# Nanobody substitutions against a bacterial isochorismatase-like protein

Target, an isochorismatase-like domain-containing protein: MSHGGRLLDRHASLVLMIDVQESYRGKIYAEERFARALKRLLRAAHLVGVPVIATEQYPRGLGPTWPELKELLPENTPVIAKRCLSCWGASGFSDTLRSLARTQVVVCGLETHACVNQTVHDLLERGFQAHVPVDAVSSRFELDYRYGLEKMFHCGAIPATTEMVAFEWLRTADAPEFKAVQQLFK

Starting nanobody (VHH): EVQLQASGGGLVQAGGSLRLSCAASGSADFFYYYAWYRQSPGKERELVAKSFGDKIGYADSVKGRFTISNDAAKNTVDLQMNSLKPEDTAVYYCNAYFTRPKGSVYYQSTVWGQGTQVTVSS

The two are predicted to dock like this:
């Protein structure tokens, strides 16, 4: 009875937010769009009950996840420090991700061509679906952003936007959360 | 539990100086971000200064007058405020981010100080 569909299911999804840290603030291609998309994504995930994992690259040097994004996360959200580019190389990451028993990963954060790209490839190799909302990833420079997306999509990552993600989780206007989620995108 | 205690506020004449201090106490793996915010009556809380790694940032309104510094050995962060103006009058809050291990995974945590009043008279 499988249809091979690639729509997100709110009961099979998690959000992975990669390295959205203070050191990058003010330096990111399309930063205003990126920041707005992340806030919408995190709020939508909260409303529909999709769990979040966050990572921080070398937080001693690059600082914390943006405080305004941290405030949108549940208190028990794992924020995993790493020094490797792929999240898969971070101590405790694979166990944390597998404990959620989710097969669909909505990947957002920084940088599209670096930590995001390498993590997406590792996820795909391990049988996860990787959905990449193009408005919720970025790089310091547009060229790296564009080719990071091209590479991930050629390797099987699924293109999305934050609004596409949110409405796939909802599926129907009859969902109890529909009105609240719709307001995020007005 | 981790707590921040802010001190050093008070009343000062315009053109004067104050040094605010914020001391962290309690169990943490390490602190990696410090910030000072301020809030005037009827206004939103605004960032004044931040420090993490080798980086320091200031609000435009205080650049050249305020200096943030930290002492990792004492887990303190200070804000030296020089050439004070009446518009600097506000409650000043310190904020810190720290890590706390839980098994093989670190978690980011935040904490706020109570606030200390700075009043600059003309």
């Amino acid at each position: 009875m499988s249809h091979g569909g690639r729509l997100l299911d709110r009961h099979a999804s998690l959000v992975l937010m990669i390295d959205v840290q203070e050191s990058y603030r003010g330096k990111i291609y399309a930063e205003e769009r990126f920041a707005r998309a992340l806030k919408r994504l995190l709020r939508a995930a909260h409303l529909v009950g999709v769990p979040v994992i966050a990572t921080e690259q070398y937080p001693r040097g690059l600082g914390p996840t943006w405080p305004e994004l941290k405030e949108l996360l549940p208190e028990n959200t794992p924020v995993i420090a790493k020094r490797c580019l792929s999240c898969w190389g971070a101590s405790g990451f694979s166990d944390t991700l597998r404990s959620l028993a989710r097969t669909q990963v909505v990947v957002c954060g920084l940088e599209t061509h670096a930590c995001v790209n390498q993590t997406v490839h590792d996820l795909l190799e391990r049988g996860f679906q990787a959905h990449v909302p193009v408005d919720a990833v970025s790089s310091r420079f547009e060229l790296d952003y564009r080719y990071g997306l091209e590479k991930m999509f050629h390797c099987g990552a699924i293109p999305a936007t934050t609004e596409m993600v949110a409405f796939e989780w909802l599926r129907t206007a009859d969902a109890p959360e529909f009105k609240a989620v719709q307001q995020l995108f007005k | 539990e981790v707590q921040l205690q802010a001190s050093g506020g008070g009343l000062v004449q315009a053109g004067g100086s104050l040094r605010l201090s914020c001391a962290a106490s309690g169990s943490a793996d390490f602190f990696y971000y410090y910030a000072w915010y301020r809030q005037s009556p009827g206004k939103e809380r605004e960032l004044v200064a931040k420090s993490f790694g080798d980086k320091i940032g200031y609000a435009d309104s205080v650049k050249g007058r305020f200096t943030i510094s930290n002492d990792a050995a004492k887990n303190t962060v200070d804000l030296q405020m020089n050439s004070l103006k009446p518009e600097d009058t506000a409650v000043y809050y310190c904020n810190a981010y720290f890590t706390r291990p839980k098994g093989s995974v670190y978690y980011q945590s935040t904490v706020w100080g109570q606030g200390t009043q700075v009043t600059v008279s003309s």

The site on the target includes helix residues E22, S23, P59–L62, P67 and K70, strand residues E56 and V79–A81, and loop residues G63, P64, P78, S91 and G92. Numbering is sequential along each chain, with no antibody scheme applied. All structures and binding effects here are computed, so experiments could give different answers.

Each mutant is made from and compared with the baseline, the best design so far.

## 1. Y32M

Y32M, in CDR1, causes a large decrease in predicted affinity. The binder's Y32 hydrogen-bonds to target E56 and rests against P59, G63 and P64. With methionine, no reliable complex emerges. The flexible side chain has neither hydroxyl nor ring, so it probably replaces neither role.

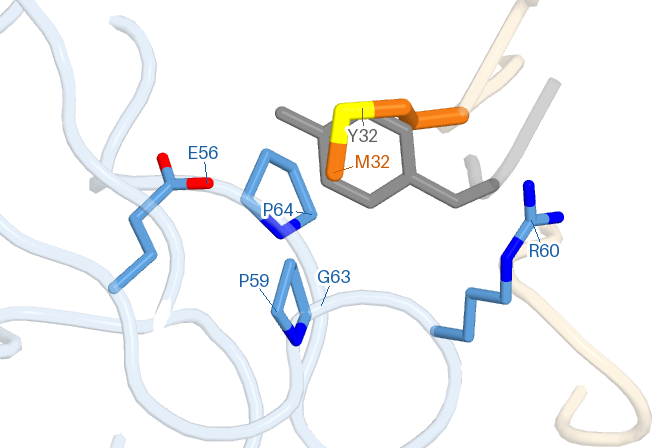
Y32M near target E56, P59, R60, G63 and P64, with the old side chain gray, the new one orange and target residues blue. In every panel, a dashed line is a polar contact in that particular model; the text follows the consensus of the predictions, so the two can differ.

## 2. Y32H

Predicted affinity decreases sharply with Y32H, and the binding mode is again uncertain. Histidine offers a ring and can donate a hydrogen bond, but it may be too short to reach target E56 while covering the prolines.

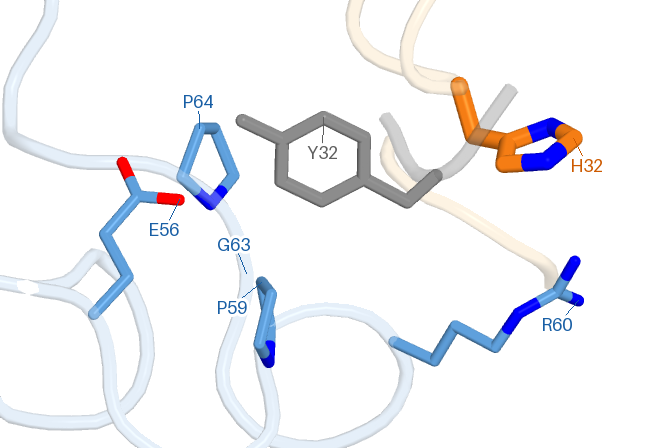
Y32H with target E56, P59, R60, G63 and P64.

## 3. K50I, Y97R, Y107R

Together, K50I in CDR2 and Y97R and Y107R in CDR3 greatly decrease predicted affinity. In the baseline, K50 forms a salt bridge with target E22, despite the like charge of R25 nearby. Y97 lies against target P64 and P67, and Y107 against T77 and P78. The mutant cannot be placed with confidence. Losing the salt bridge or putting charges beside prolines could each be costly.

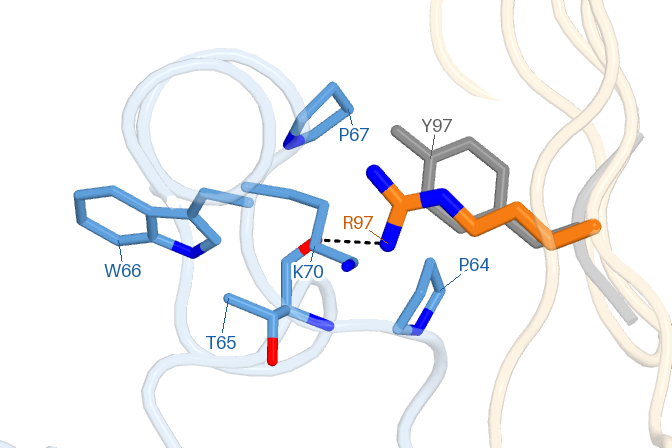
Y97R beside target P64, T65, W66, P67 and K70.

## 4. F30S, Y97L, Q108A

Predicted affinity decreases when F30S in CDR1 joins Y97L and Q108A in CDR3. S30 only grazes target R60, which the phenylalanine leaned on. L97 keeps target P64 but loses P67. A108 touches target V79, giving up glutamine's hydrogen bond to E56 and contact with K70. Binder Y33 also leaves target E22. The smaller side chains seem to thin the interface, though their individual costs are unknown.

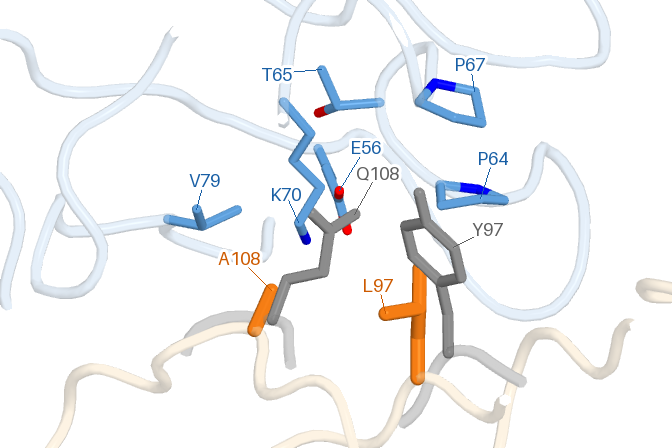
Q108A and Y97L among target E56, P64, T65, P67, K70 and V79.

## 5. Q108T

With Q108T, predicted affinity increases. Threonine leaves target K70 but keeps the hydrogen bond to E56, nestles against that residue, and adds a backbone-to-backbone hydrogen bond with V79. A short, β-branched side chain favors an extended backbone, which may help CDR3 pair with the target strand.

Elsewhere, binder Y32 gains target R60 and binder S104 gains a backbone hydrogen bond to S91, while light rearrangement removes the contacts with target E22, P67 and T77 made by Y33, Y97 and Y107, respectively. Q108T enters the baseline.

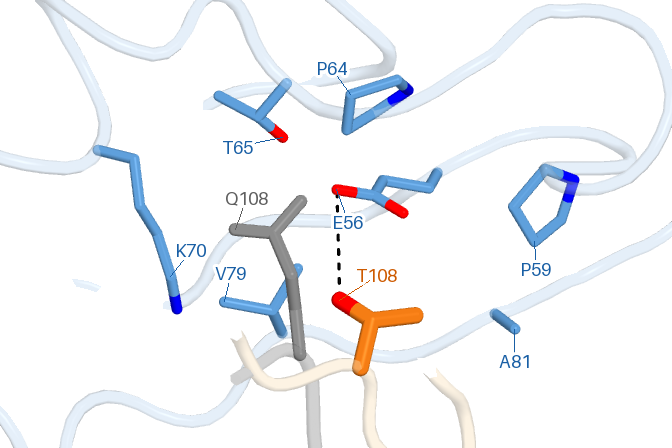
Q108T with target E56, P59, P64, T65, K70, V79 and A81.

## 6. Y107I

Y107I leaves predicted affinity essentially unchanged. The side chain trades target P78 for V79, and binder Y97 regains P67, but the Y32 contact with target R60 and the S104 backbone bond to S91 disappear. These changes may cancel, and a ring appears dispensable here. The baseline keeps Y107.

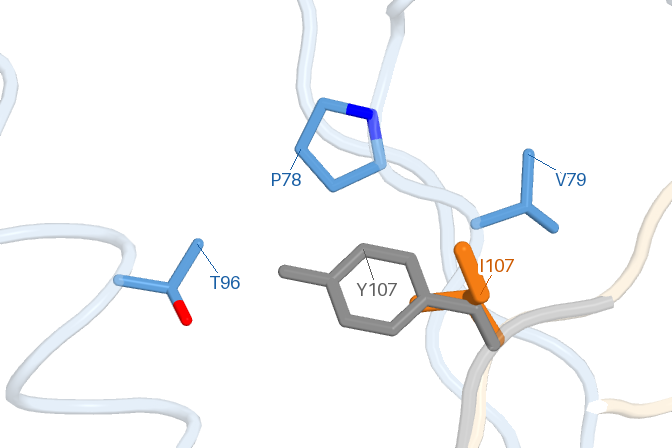
Y107I beside target P78, V79 and T96.

## 7. Y32W

Y32W brings a steep decrease in predicted affinity. Tyrosine bonds to target E56 and fits against P59, R60, G63 and P64, whereas the tryptophan mutant has no dependable pose. The indole is bulkier and carries its donor in a different place, probably a poor match for this spot.

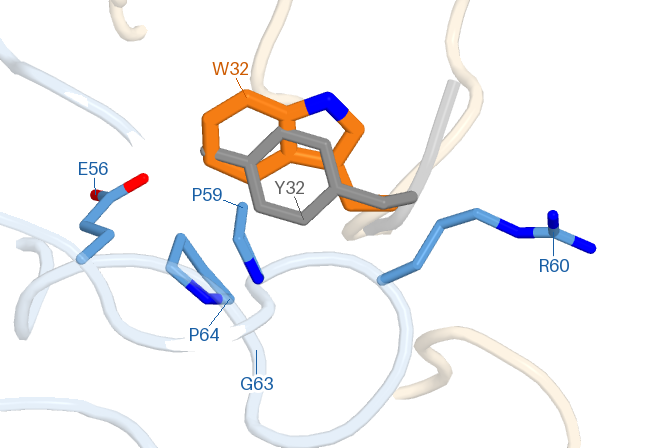
Y32W with target E56, P59, R60, G63 and P64.

## 8. F52G, S104G, Y107R

Predicted affinity decreases greatly for F52G in CDR2 combined with S104G and Y107R in CDR3. The substitutions remove the ring covering target E22, S23, L62 and G63, the hydroxyl bonded to S91, and the ring against P78. No trustworthy complex results. The glycines may also loosen the loops, but no single cause can be isolated.

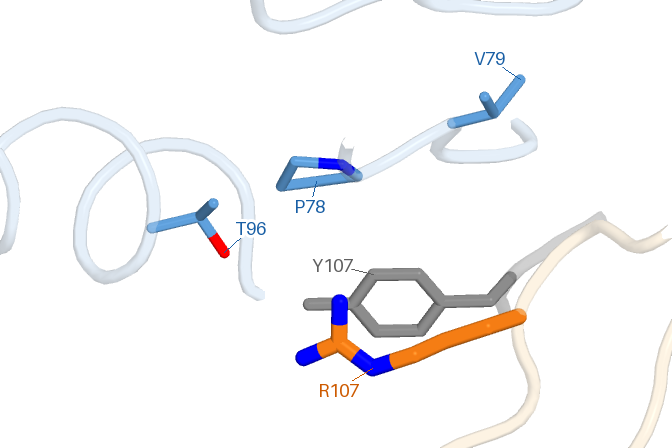
Y107R near target P78, V79 and T96, with the mutant laid onto the baseline's pose.

## 9. Y33V

For Y33V, in CDR1, the decrease in predicted affinity is large. Y33 contacts only target P64, yet the mutant's placement is uncertain. That contact hardly explains so big an effect; the ring may also support neighboring binder side chains.

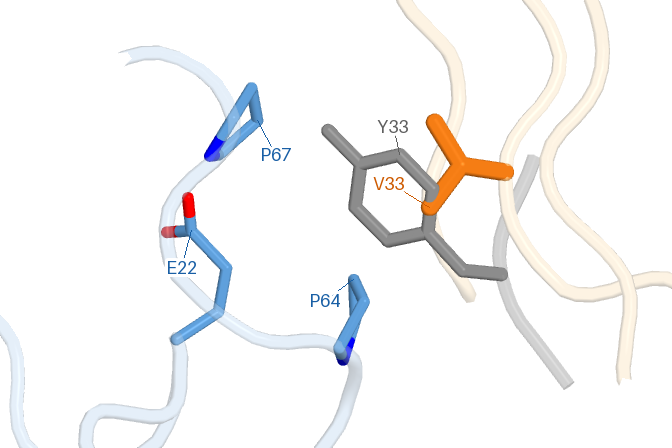
Y33V near target E22, P64 and P67.

## 10. T108L

T108L decreases predicted affinity. Leucine touches target K70 and V79, but the hydrogen bonds to E56 and the V79 backbone are gone. Binder Y107 picks up target N76 and T77, while Y32 loses R60 and S104 loses its backbone bond to S91. Nonpolar contact seems a poor exchange for the polar anchoring of CDR3.

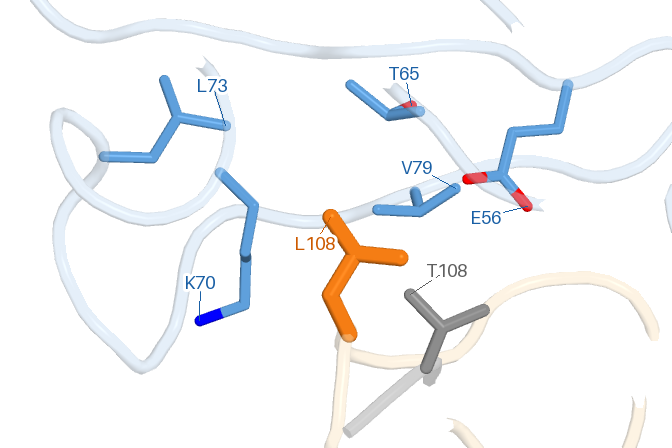
T108L among target E56, T65, K70, L73 and V79, with the baseline binder laid onto the new pose.

## 11. F52I

Predicted affinity decreases markedly with F52I. Of the target residues under the phenylalanine, isoleucine keeps E22 and loses S23, L62 and G63. CDR1 suffers too: F30 leaves target R60, and Y32 no longer bonds to E56. A broad, flat ring here probably helps seat both loops.

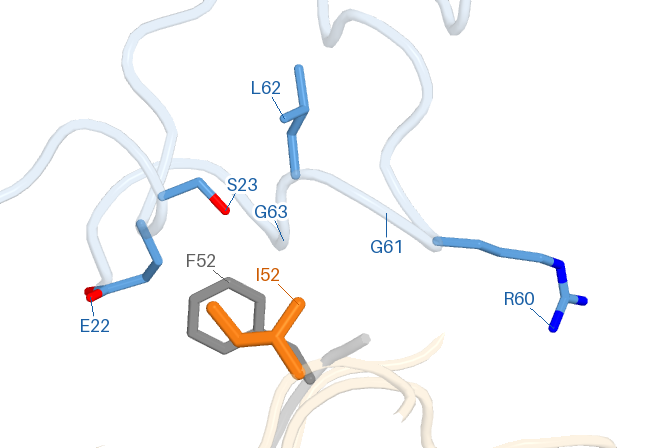
F52I with target E22, S23, R60, G61, L62 and G63.

## 12. V105T

V105T, in CDR3, increases predicted affinity. Threonine is nearly the same shape as valine and retains the contacts with target I80 and G92. It also meets S91 and hydrogen-bonds to its backbone, which likely outweighs binder Y32 losing target R60. The baseline now carries V105T and Q108T.

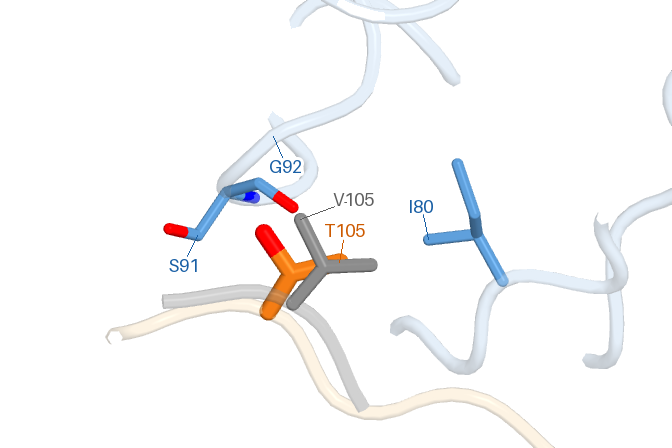
V105T beside target I80, S91 and G92.

## 13. F52Y, Y106V, T108D

Combining F52Y in CDR2 with Y106V and T108D in CDR3 produces a large decrease in predicted affinity. In the baseline, F52 covers its patch around target L62, the Y106 backbone pairs with target A81, and T108 bonds to E56 and V79. The mutant yields no credible pose. Repulsion between D108 and target E56 is a plausible cause, though it is not tested alone.

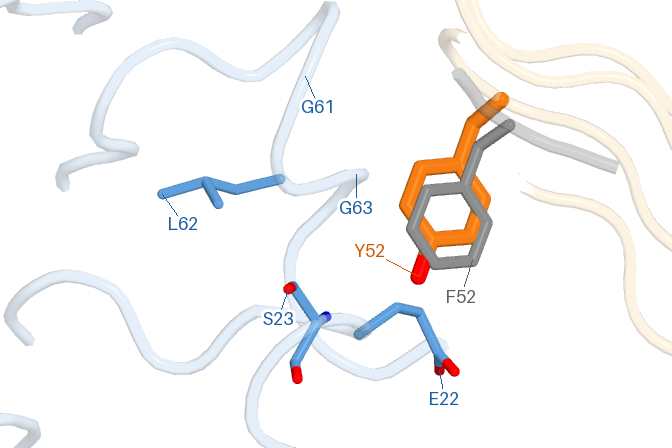
F52Y with target E22, S23, G61, L62 and G63.

## 14. T99L

Predicted affinity decreases with T99L, in CDR3. Threonine has no lasting target contact, and leucine merely brushes target P59, R60 and A81, while binder Y32 regains R60. These contacts do not explain the loss; threonine may help hold the loop's shape.

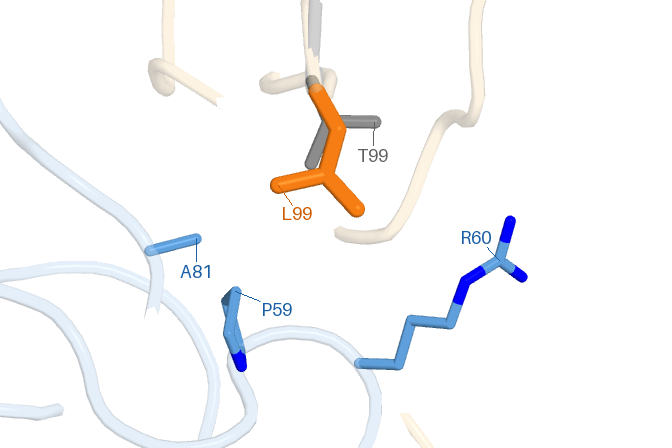
T99L near target P59, R60 and A81.

## 15. F52Y, G53A, Y106E

Predicted affinity increases when F52Y and G53A in CDR2 accompany Y106E in CDR3. Y52 keeps the ring against target E22, L62 and G63 and adds a hydrogen bond to the S23 backbone. A53 sits against target G61, whereas glycine only skimmed R60. E106 preserves the backbone pairing with target A81 and fits against that residue, and binder Y32 regains target R60.

All three enter the baseline, with no way to divide the credit. The result suggests that F52Y alone does not account for the loss in mutant 13.

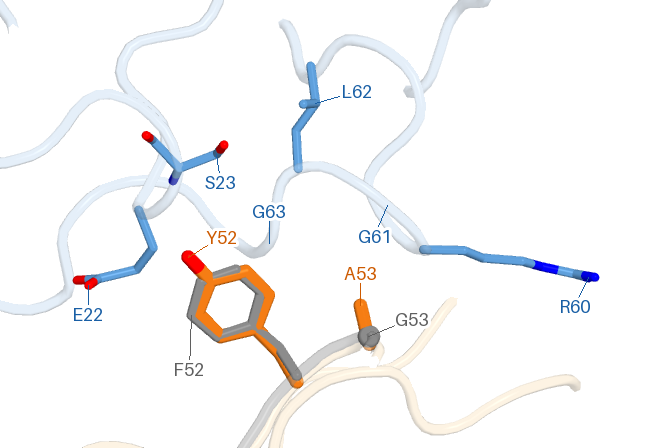
F52Y and G53A among target E22, S23, R60, G61, L62 and G63.

## 16. Y32W

On the updated baseline, Y32W decreases predicted affinity. Tryptophan keeps the contacts with target P59, R60, G63 and P64 but lacks the hydrogen bond to E56. Binder T108 gains contact with V79, while Y97, T105 and E106 loosen against target K70, S91 and A81, respectively. The penalty is milder than in mutant 7, perhaps because the adopted substitutions steady the complex. Y32 stays.

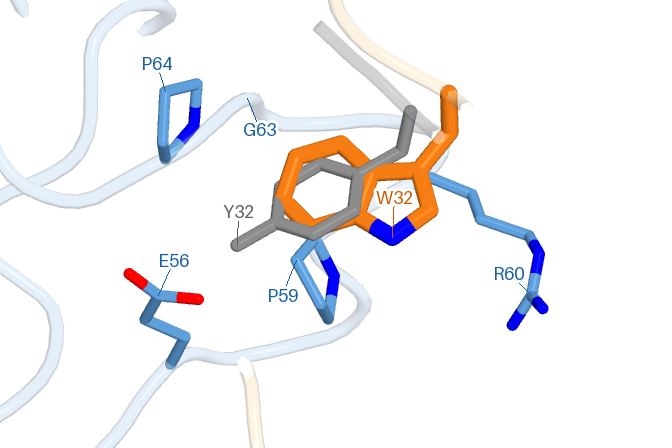
Y32W against target E56, P59, R60, G63 and P64.

## The final design

The best design is mutant 15, which carries F52Y, G53A, V105T, Y106E and Q108T. Its predicted affinity is far higher than that of the starting nanobody, and its interface is modelled with confidence.

Final sequence: EVQLQASGGGLVQAGGSLRLSCAASGSADFFYYYAWYRQSPGKERELVAKSYADKIGYADSVKGRFTISNDAAKNTVDLQMNSLKPEDTAVYYCNAYFTRPKGSTEYTSTVWGQGTQVTVSS

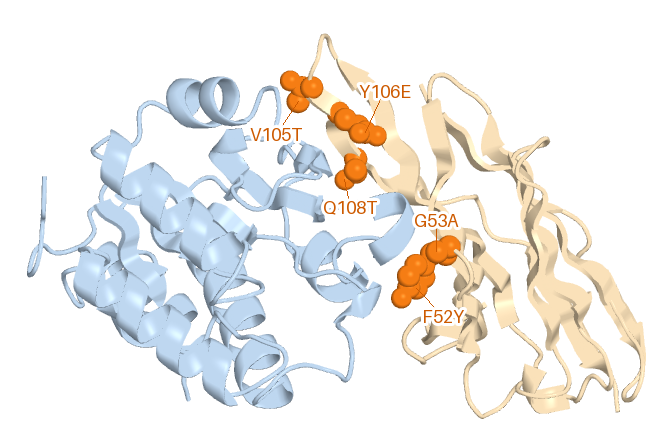
The final complex, with the target pale blue, the binder pale orange and the side chains that differ from the start as orange spheres.

## What this target wants

The predictions favor aromatic rings over the target's P59–P64 stretch. Binder position 32 prefers tyrosine, which covers that surface and reaches target E56. Position 33 favors its tyrosine over valine, and position 52 favors a flat ring, either phenylalanine or tyrosine. F30, K50 and Y97 contribute contacts with target R60, E22 and P64, respectively, but are only tested in combinations.

In CDR3, the predictions favor backbone pairing of positions 106 and 108 with target A81 and V79, supported by small hydroxyl side chains: T108 for E56 and T105 for the S91 backbone. Position 107 accepts tyrosine or isoleucine. A53 and E106 are compatible with the best design, though their separate value is unknown.

The predictions disfavor methionine, histidine or tryptophan at 32, branched aliphatic replacements at 33 and 52, and leucine at 99 or 108. Aspartate at 108 and arginine at 97 or 107 also warrant caution, although the evidence comes only from combined substitutions.